# Designing an antibody Fv against ribosomal RNA methyltransferase H

The target is ribosomal RNA large subunit methyltransferase H from Prochlorococcus.

Target sequence: MINISHYKIIAVGKIKKLWIQEGIEMYRKRLPGLEIVEIKEKNKRKEEHTIKEIIGKNETLVTLNENGQSFTSTQLATKLLNSYNQKIFFVIGGASGLSPSINNSASWQLSLSPLTFPHEIARLLLIEQLYRAKNITQGGPYHKG

Starting Fv: VH: EVQLQQSGPVLVKPGASVKISCKASGYTFTGWEKHWVRQSNGKSLEWIGRIVPYTGTTSYKHNFKDKASLTVDKSSSTAYMELHSLTSEDSAVYYCARESLDYWGQGTTLTVSS VL: QAVVTQESALTTSPGETVTLTCRSSTGIETLRHYLNWVQEKPDHLFTGLIAGTSYRYPGVPARFSGSLIGDKAALTITGAQTEDEAIYFCALNYNNQWVFGGGTKLTVL

Computed backbone of the complex, before any changes:
Amino acid sequence: MINISHYKIIAVGKIKKLWIQEGIEMYRKRLPGLEIVEIKEKNKRKEEHTIKEIIGKNETLVTLNENGQSFTSTQLATKLLNSYNQKIFFVIGGASGLSPSINNSASWQLSLSPLTFPHEIARLLLIEQLYRAKNITQGGPYHKG
Amino acid sequence: EVQLQQSGPVLVKPGASVKISCKASGYTFTGWEKHWVRQSNGKSLEWIGRIVPYTGTTSYKHNFKDKASLTVDKSSSTAYMELHSLTSEDSAVYYCARESLDYWGQGTTLTVSS
Amino acid sequence: QAVVTQESALTTSPGETVTLTCRSSTGIETLRHYLNWVQEKPDHLFTGLIAGTSYRYPGVPARFSGSLIGDKAALTITGAQTEDEAIYFCALNYNNQWVFGGGTKLTVL
């Protein structure tokens, strides 16, 4: 089964919209062990430096990018089953996106949709997809197919 | 449907190198790691290594890091394993498999004989 | 350096429930999350059955299930069929490497 304690989200910027904060907290409560680190929105170089300071040497980096790789929910769940003793760091850029250096160092790039989303919406969607993947791998009723 | 089609059987002499191909279809090639496994004596399975197609990043089981070289050609959705300095102990059936071991190629029989 | 151990052979009959087991030197918590089951049928036909200890891949018959039993991972075939005669490998993902068990030859008579 998926080990949620191995997932960390690094997100650039704050959630300002209350309804998004409430949605995130609803799913966070159902994902004990999920760590979310919010970093200040700055220039891409400062953000990259901060992100690299958080990520361990042997950890898996996944960047969120609309031009990244698309998965069905069941494919994403399968992909999340593959790691032992390594954290998976999901990185969500701010308004100006992530540096090419961070994106090119990712083990894989995740596209939630070919559409462009604000970072607040992308964070909510990612958290919802992690919850969905947990339910898929544990046979829960949340995912209907 | 997901398919992994491997190159055909190979018979070589000790000291040779060979390159085994694994052509993927039915899914997004760059979205999934390619893993390589060998089967010796018709039963024992041994993981060799894996490649991340998007970055070309590889990792190997320690005893294969000087034996195997993994590459990909993203434009043809094909993964390759090159095996170097072959000995009779390298005779086995070699498989490519998709990340999570859900789909496997049909295997490539390698025979190293004097 | 994980060691993964399976029964070498088991025999069952059509319609019976059979359970294959898999033990790891790395302990139960690794088995809870990171154990896969793979089926080898004749002519080198390998198919993934179970990932993450209990997740059945789409298209795998519902008679196959994965679980934990005591300190072991288990593959249970409920109502075994003659086509289930195969070799079953467990594979542990440990430090981003696959470690295979020796395989269990299941005979269905």
């Amino acid at each position: 089964m998926i080990n949620i304690s191995h997932y960390k989200i690094i997100a650039v910027g704050k959630i300002k919209k209350l309804w998004i904060q409430e949605g995130i907290e609803m799913y966070r409560k159902r994902l004990p062990g999920l760590e979310i680190v919010e970093i200040k929105e700055k220039n891409k170089r400062k953000e990259e430096h901060t992100i690299k300071e958080i990520i361990g040497k042997n950890e898996t980096l996944v960047t969120l990018n609309e031009n990244g790789q698309s998965f069905t929910s069941t494919q994403l769940a399968t992909k999340l089953l593959n790691s032992y003793n390594q954290k998976i760091f999901f990185v969500i850029g701010g308004a100006s996106g992530l540096s090419p250096s961070i994106n090119n160092s990712a083990s894989w790039q995740l596209s939630l949709s070919p559409l462009t989303f604000p970072h607040e919406i992308a964070r909510l969607l990612l958290i919802e997809q992690l919850y969905r993947a947990k339910n898929i791998t544990q046979g829960g009723p949340y995912h209907k197919g | 449907e997901v398919q992994l089609q491997q190159s055909g059987p190979v018979l070589v002499k000790p000291g040779a190198s060979v390159k085994i191909s694994c052509k993927a279809s039915g899914y997004t090639f760059t979205g999934w790691e390619k893993h390589w496994v060998r089967q010796s004596n018709g039963k024992s399975l041994e993981w060799i290594g894996r490649i991340v197609p998007y970055t070309g990043t590889t990792s190997y089981k320690h005893n294969f890091k000087d034996k195997a070289s993994l590459t990909v050609d993203k434009s043809s959705s094909t993964a390759y394993m090159e095996l170097h300095s072959l000995t009779s102990e390298d005779s086995a059936v070699y498989y490519c498999a998709r990340e999570s071991l859900d789909y496997w190629g049909q295997g490539t029989t390698l025979t190293v004989s004097s | 350096q994980a060691v993964v151990t399976q029964e070498s052979a088991l025999t069952t009959s059509p319609g019976e429930t059979v359970t294959l087991t898999c033990r790891s030197s790395t302990g139960i918590e690794t088995l809870r999350h990171y154990l896969n089951w793979v089926q080898e049928k004749p002519d080198h036909l390998f198919t993934g059955l179970i990932a993450g200890t209990s997740y059945r891949y789409p298209g795998v018959p519902a008679r196959f299930s994965g679980s934990l039993i005591g300190d072991k991972a288990a593959l249970t075939i409920t109502g075994a069929q003659t086509e289930d005669e195969a070799i079953y490998f467990c594979a542990l993902n440990y430090n981003n490497q696959w470690v295979f068990g020796g395989g269990t030859k299941l005979t269905v008579l």

The site spans the target's N-terminus (M1–H6), a helix and its flanking loops (Q69–Q86), the stretch N103–Q109, and I136 and T137. All structures and substitution effects here are computed, not measured.

Binder residues are marked heavy or light, and unmarked contact partners belong to the target. Numbering is sequential along each chain. Each variant is compared with the parent sequence, the best design so far.

## 1. Heavy E99T + S100K

Problem: In CDR-H3, heavy E99 forms a salt bridge with K79 and hydrogen-bonds to N82, while heavy S100 grazes T78 and N82. How do these substitutions affect binding?

Solution: Predicted binding drops sharply, and no reliable pose emerges. Removing an acid and adding a lysine near K79 may turn attraction into repulsion.

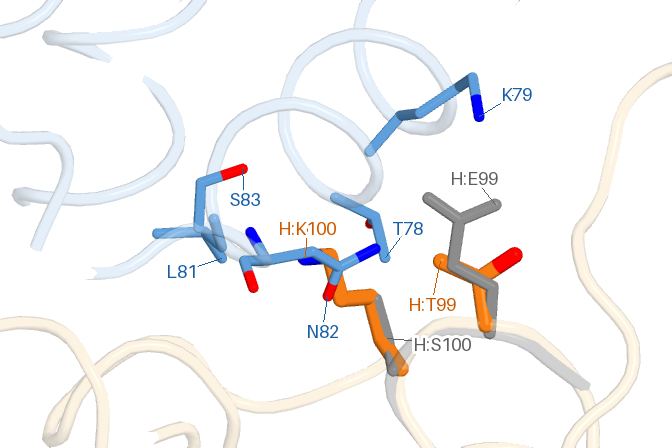
Heavy E99T + S100K overlaid on the parent's pose near K79 and N82, with old side chains gray, new ones orange and target residues blue. In every panel, a dashed line is a polar contact in that particular model; some don't hold up in repeat predictions, and the text doesn't count them.

## 2. Heavy S100Y + light H33I

Problem: Heavy S100 lies beside T78 and N82. In CDR-L1, light H33 hydrogen-bonds to the M1 backbone and rests against N3. Where does this variant stand?

Solution: It is predicted to fall far behind, with its placement uncertain. Tyrosine may crowd the helix, and isoleucine's side chain cannot hydrogen-bond.

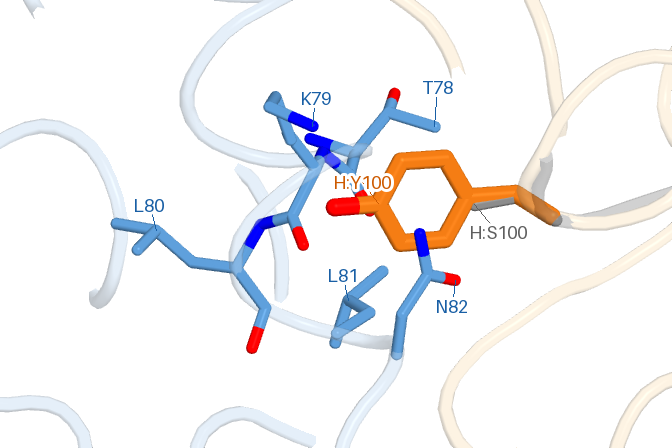
Heavy S100Y overlaid on the parent's pose beside T78–N82.

## 3. Heavy D102Y + light Y55R

Problem: Heavy D102 in CDR-H3 skims T78, and light Y55 in CDR-L2 sits against L81, I136 and T137. Could these substitutions tighten the hold?

Solution: No, the predicted hold is much looser, with no dependable pose. Charged arginine probably suits that largely nonpolar patch poorly, though heavy D102Y may contribute.

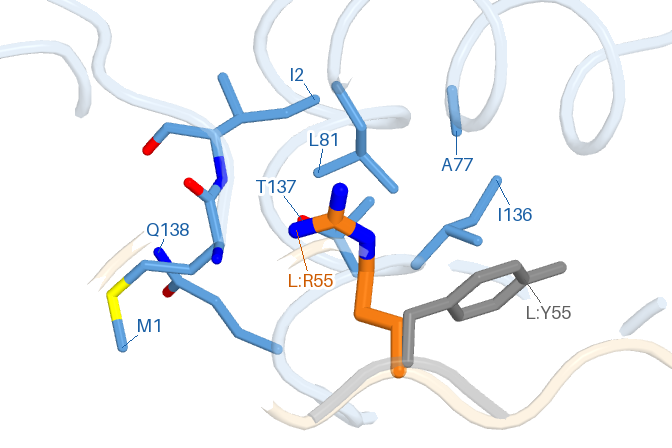
Light Y55R overlaid on the parent's pose near L81, I136 and T137.

## 4. Heavy D102S + light Y34W

Problem: Heavy D102 borders T78. Light Y34 in CDR-L1 hydrogen-bonds to H6 and leans on Y84. Does this pair compromise recognition?

Solution: Yes, predicted recognition suffers badly, and the complex is not reliably modelled. Tryptophan is larger and lacks tyrosine's hydroxyl, but losing heavy D102 could also matter.

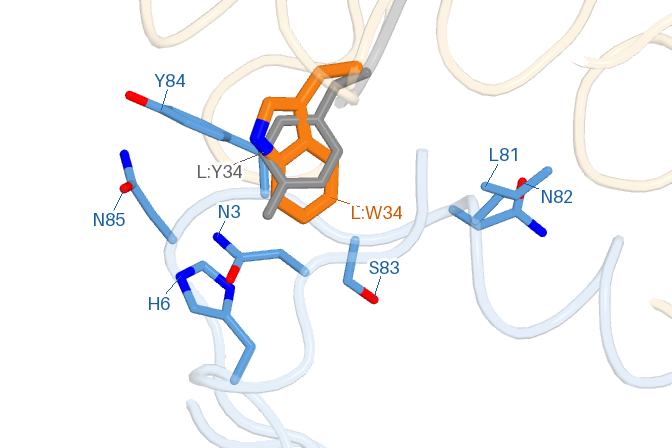
Light Y34W overlaid on the parent's pose near H6 and Y84.

## 5. Light R32W + H33I

Problem: Light R32 lies against M1 and shares a backbone hydrogen bond with it, while light H33 contacts M1 and N3. What happens to binding?

Solution: Predicted binding falls steeply, with no trustworthy pose. Neighboring hydrophobic replacements may disturb how CDR-L1 receives the N-terminus.

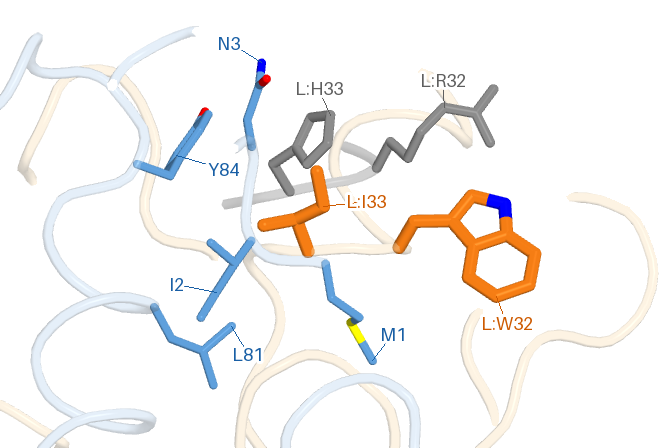
Light R32W + H33I with M1, I2 and N3.

## 6. Heavy T55Y + S100N

Problem: Heavy T55 in CDR-H2 brushes N104 and A106, and heavy S100 brushes T78 and N82. How does this variant compare?

Solution: It trails far behind in the prediction and finds no clear placement. Either position may lack room for its larger residue.

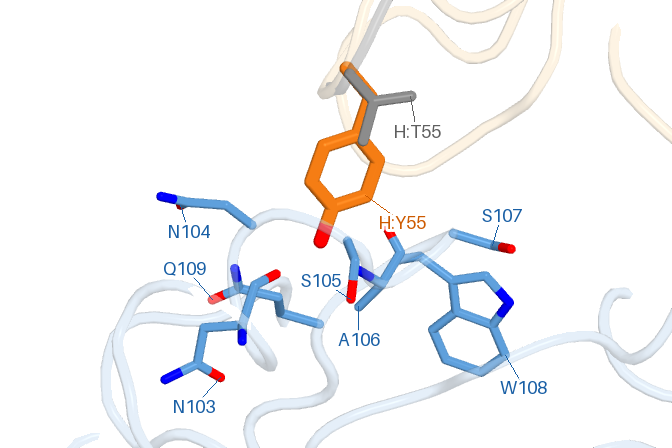
Heavy T55Y overlaid on the parent's pose beside N103–Q109.

## 7. Heavy V52L + light Y55V

Problem: Heavy V52 in CDR-H2 just reaches S107, and light Y55 covers L81, I136 and T137. Could this pair strengthen the grip?

Solution: No, the predicted grip is far weaker and the pose unresolved. Valine may be too short to cover the patch, though heavy V52L could share responsibility.

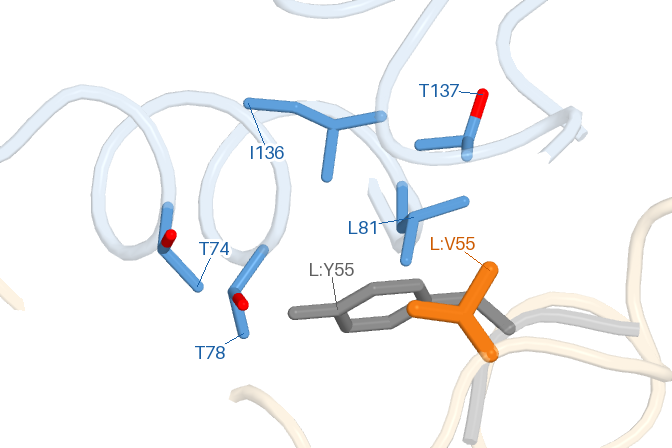
Light Y55V with L81, I136 and T137.

## 8. Heavy Y54N + light N95G

Problem: Heavy Y54 in CDR-H2 rests on Q109 and hydrogen-bonds to it. Light N95 in CDR-L3 grazes N85. Is recognition compromised?

Solution: No, predicted recognition improves, and this variant becomes the parent sequence. Heavy N54 hydrogen-bonds to the A106 backbone, light G95 makes no lasting contact, and heavy W32 loses its packing with Q75. A compact amide may suit the exposed backbone, although the glycine could also help.

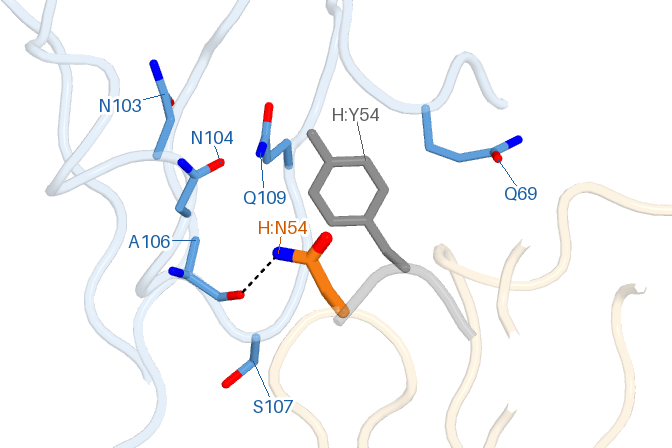
Heavy Y54N with A106 and Q109.

## 9. Light G52S + T53I

Problem: In CDR-L2, light G52 shares a backbone hydrogen bond with M1, which light T53 only skims. How does binding respond?

Solution: Predicted binding decreases. Light S52 still bonds to the M1 backbone and meets L81, while light I53 has no stable contact. Light Y34 trades a bond to N3 for one to N85, and light Y55 bonds to T78. Light H33 loses its M1 bond and N3 packing, suggesting that the added bulk shifts the N-terminus.

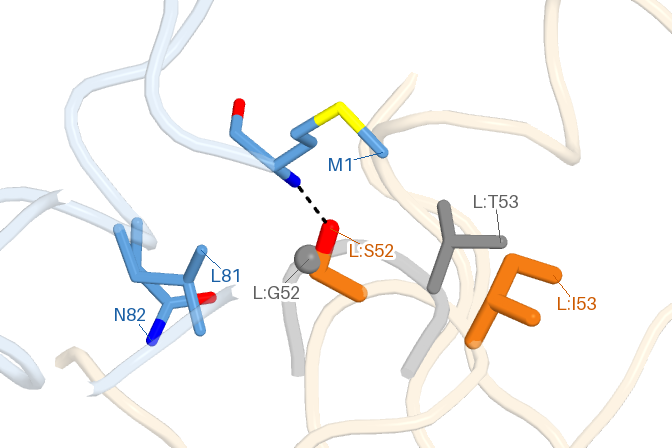
Light G52S + T53I with M1, L81 and N82.

## 10. Light H33Y + N93P

Problem: Light H33 bonds to the M1 backbone and lies against M1 and N3. Light N93 in CDR-L3 rests on S83. Where does this variant stand?

Solution: It is predicted to be about level, so the parent sequence stays. Light Y33 spans M1, I2 and N3, bonding backbone to backbone with M1. Light P93 meets Y84, and the heavy G31 backbone bonds to Q69. The contacts do not explain why no gain follows.

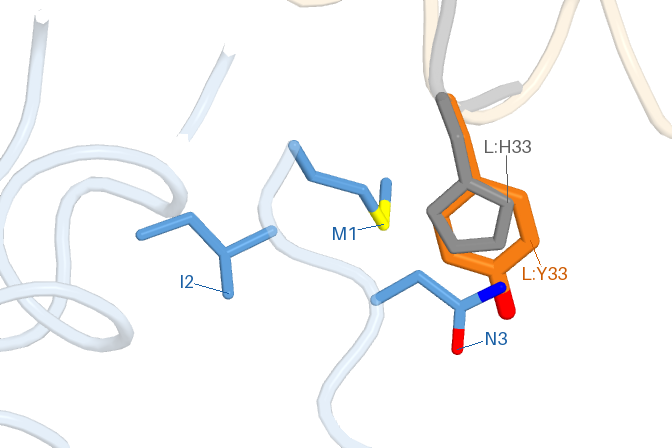
Light H33Y with M1, I2 and N3.

## 11. Heavy T55N + light H33Y

Problem: Heavy T55 sits at the fringe of N104–A106, and light H33 contacts M1 and N3. Could this pair tighten the hold?

Solution: Yes, the predicted hold is tighter, and both substitutions carry forward. Heavy N55 nestles against S105 and bonds to the S105 and A106 backbones, while heavy N54 gains a bond to the N103 backbone. Light Y33 covers M1–N3 without the M1 hydrogen bond. The new CDR-H2 bonds are a plausible cause, though neither substitution is tested alone.

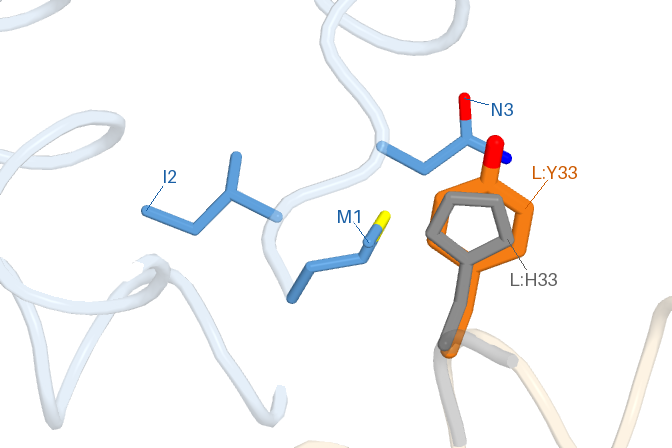
Light H33Y beside M1–N3.

## 12. Heavy T28G + light N93P

Problem: Heavy T28 in CDR-H1 rests against Q69, and light N93 now lies against Y84. Does this pair impair recognition?

Solution: No, predicted recognition improves, giving a new parent sequence. Heavy G28 only grazes Q69, and light P93 keeps the Y84 contact. Heavy N54 adds W108 packing and a Q109 bond, and light Y33 bonds backbone to backbone with M1, although light Y34 loses N3 and N85. Trimming one loop and stiffening another may let the Fv settle better.

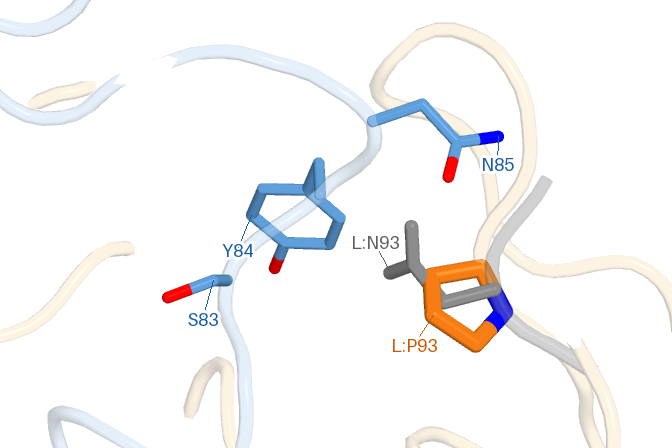
Light N93P with S83, Y84 and N85.

## 13. Heavy G31W + light P93Y

Problem: The backbone of heavy G31 in CDR-H1 hydrogen-bonds to K79, and light P93 sits against Y84. What becomes of binding?

Solution: Predicted binding decreases greatly. Heavy W31 keeps the K79 bond and engages Q69, light Y93 still meets Y84, and heavy S100 presses against N82. However, heavy N54 loses W108 and Q109, and light Y33 loses its M1 bond. The larger rings may push the Fv out of position.

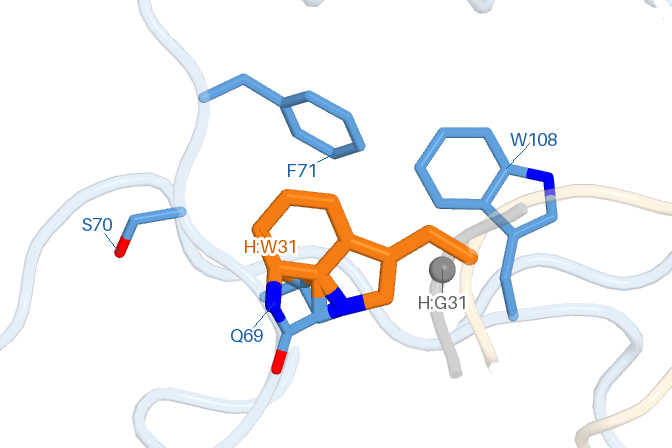
Heavy G31W with Q69, F71 and W108.

## 14. Heavy N54W + light Y94H

Problem: Heavy N54 bonds to Q109 and the N103 and A106 backbones, and rests on W108. Light Y94 in CDR-L3 has no persistent contact. How does this variant compare?

Solution: It is predicted to fall behind. Heavy W54 keeps the N103 bond and leans on Q109 but gives up the other interactions. Light H94 brushes N85 and light Y34 regains N3, while heavy N55 loses S105 packing and light Y33 its M1 bond. Tryptophan probably cannot reproduce the amide's bonding network.

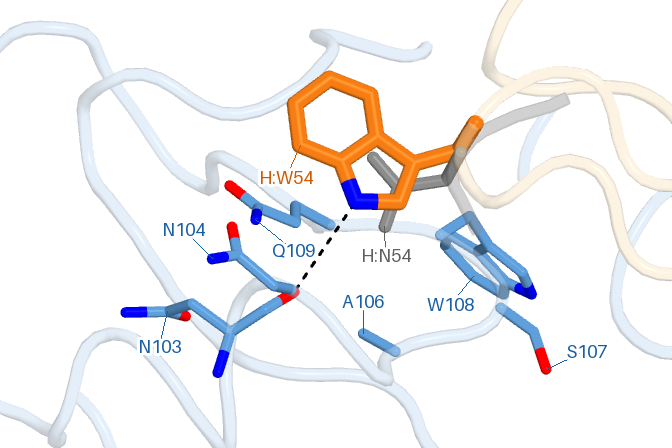
Heavy N54W with N103, A106, W108 and Q109.

## What this target wants

The best design comes from variant 12 and is predicted to bind far better than the start. It carries heavy T28G + Y54N + T55N and light H33Y + N93P + N95G.

Final Fv: VH: EVQLQQSGPVLVKPGASVKISCKASGYGFTGWEKHWVRQSNGKSLEWIGRIVPNNGTTSYKHNFKDKASLTVDKSSSTAYMELHSLTSEDSAVYYCARESLDYWGQGTTLTVSS VL: QAVVTQESALTTSPGETVTLTCRSSTGIETLRYYLNWVQEKPDHLFTGLIAGTSYRYPGVPARFSGSLIGDKAALTITGAQTEDEAIYFCALPYGNQWVFGGGTKLTVL

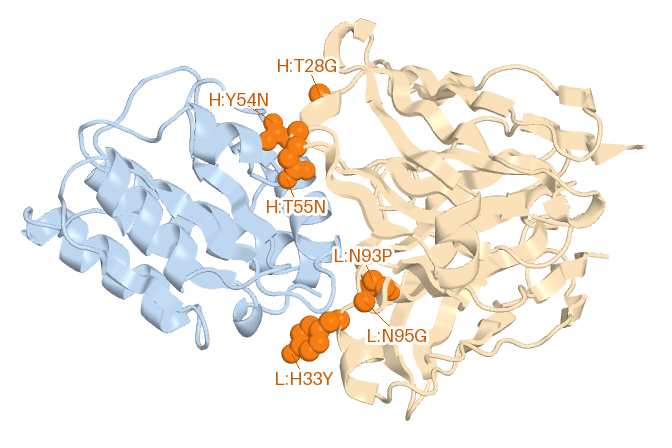
The final complex, with the target pale blue, the binder pale orange and changed side chains as orange spheres.

Because substitutions come in pairs, each position's preference is an inference. The predictions favor compact amides at heavy 54 and 55, bonding to the backbone of N103, S105 and A106. They also favor retaining the acidic heavy E99 opposite K79, with the aromatic heavy W32 against F71, Q75, T78 and K79.

On the light chain, the favored design holds the target's N-terminus with R32, Y33 and G52. Light Y34 hydrogen-bonds to H6, light Y55 covers L81, I136 and T137, and light P93 rests on Y84.

The predictions argue against large rings at heavy 31, 54 and 55, enlarging heavy S100 or light G52, placing isoleucine at light 33, and replacing heavy D102, light Y34 or light Y55. They favor new contacts that leave those of neighboring loops intact.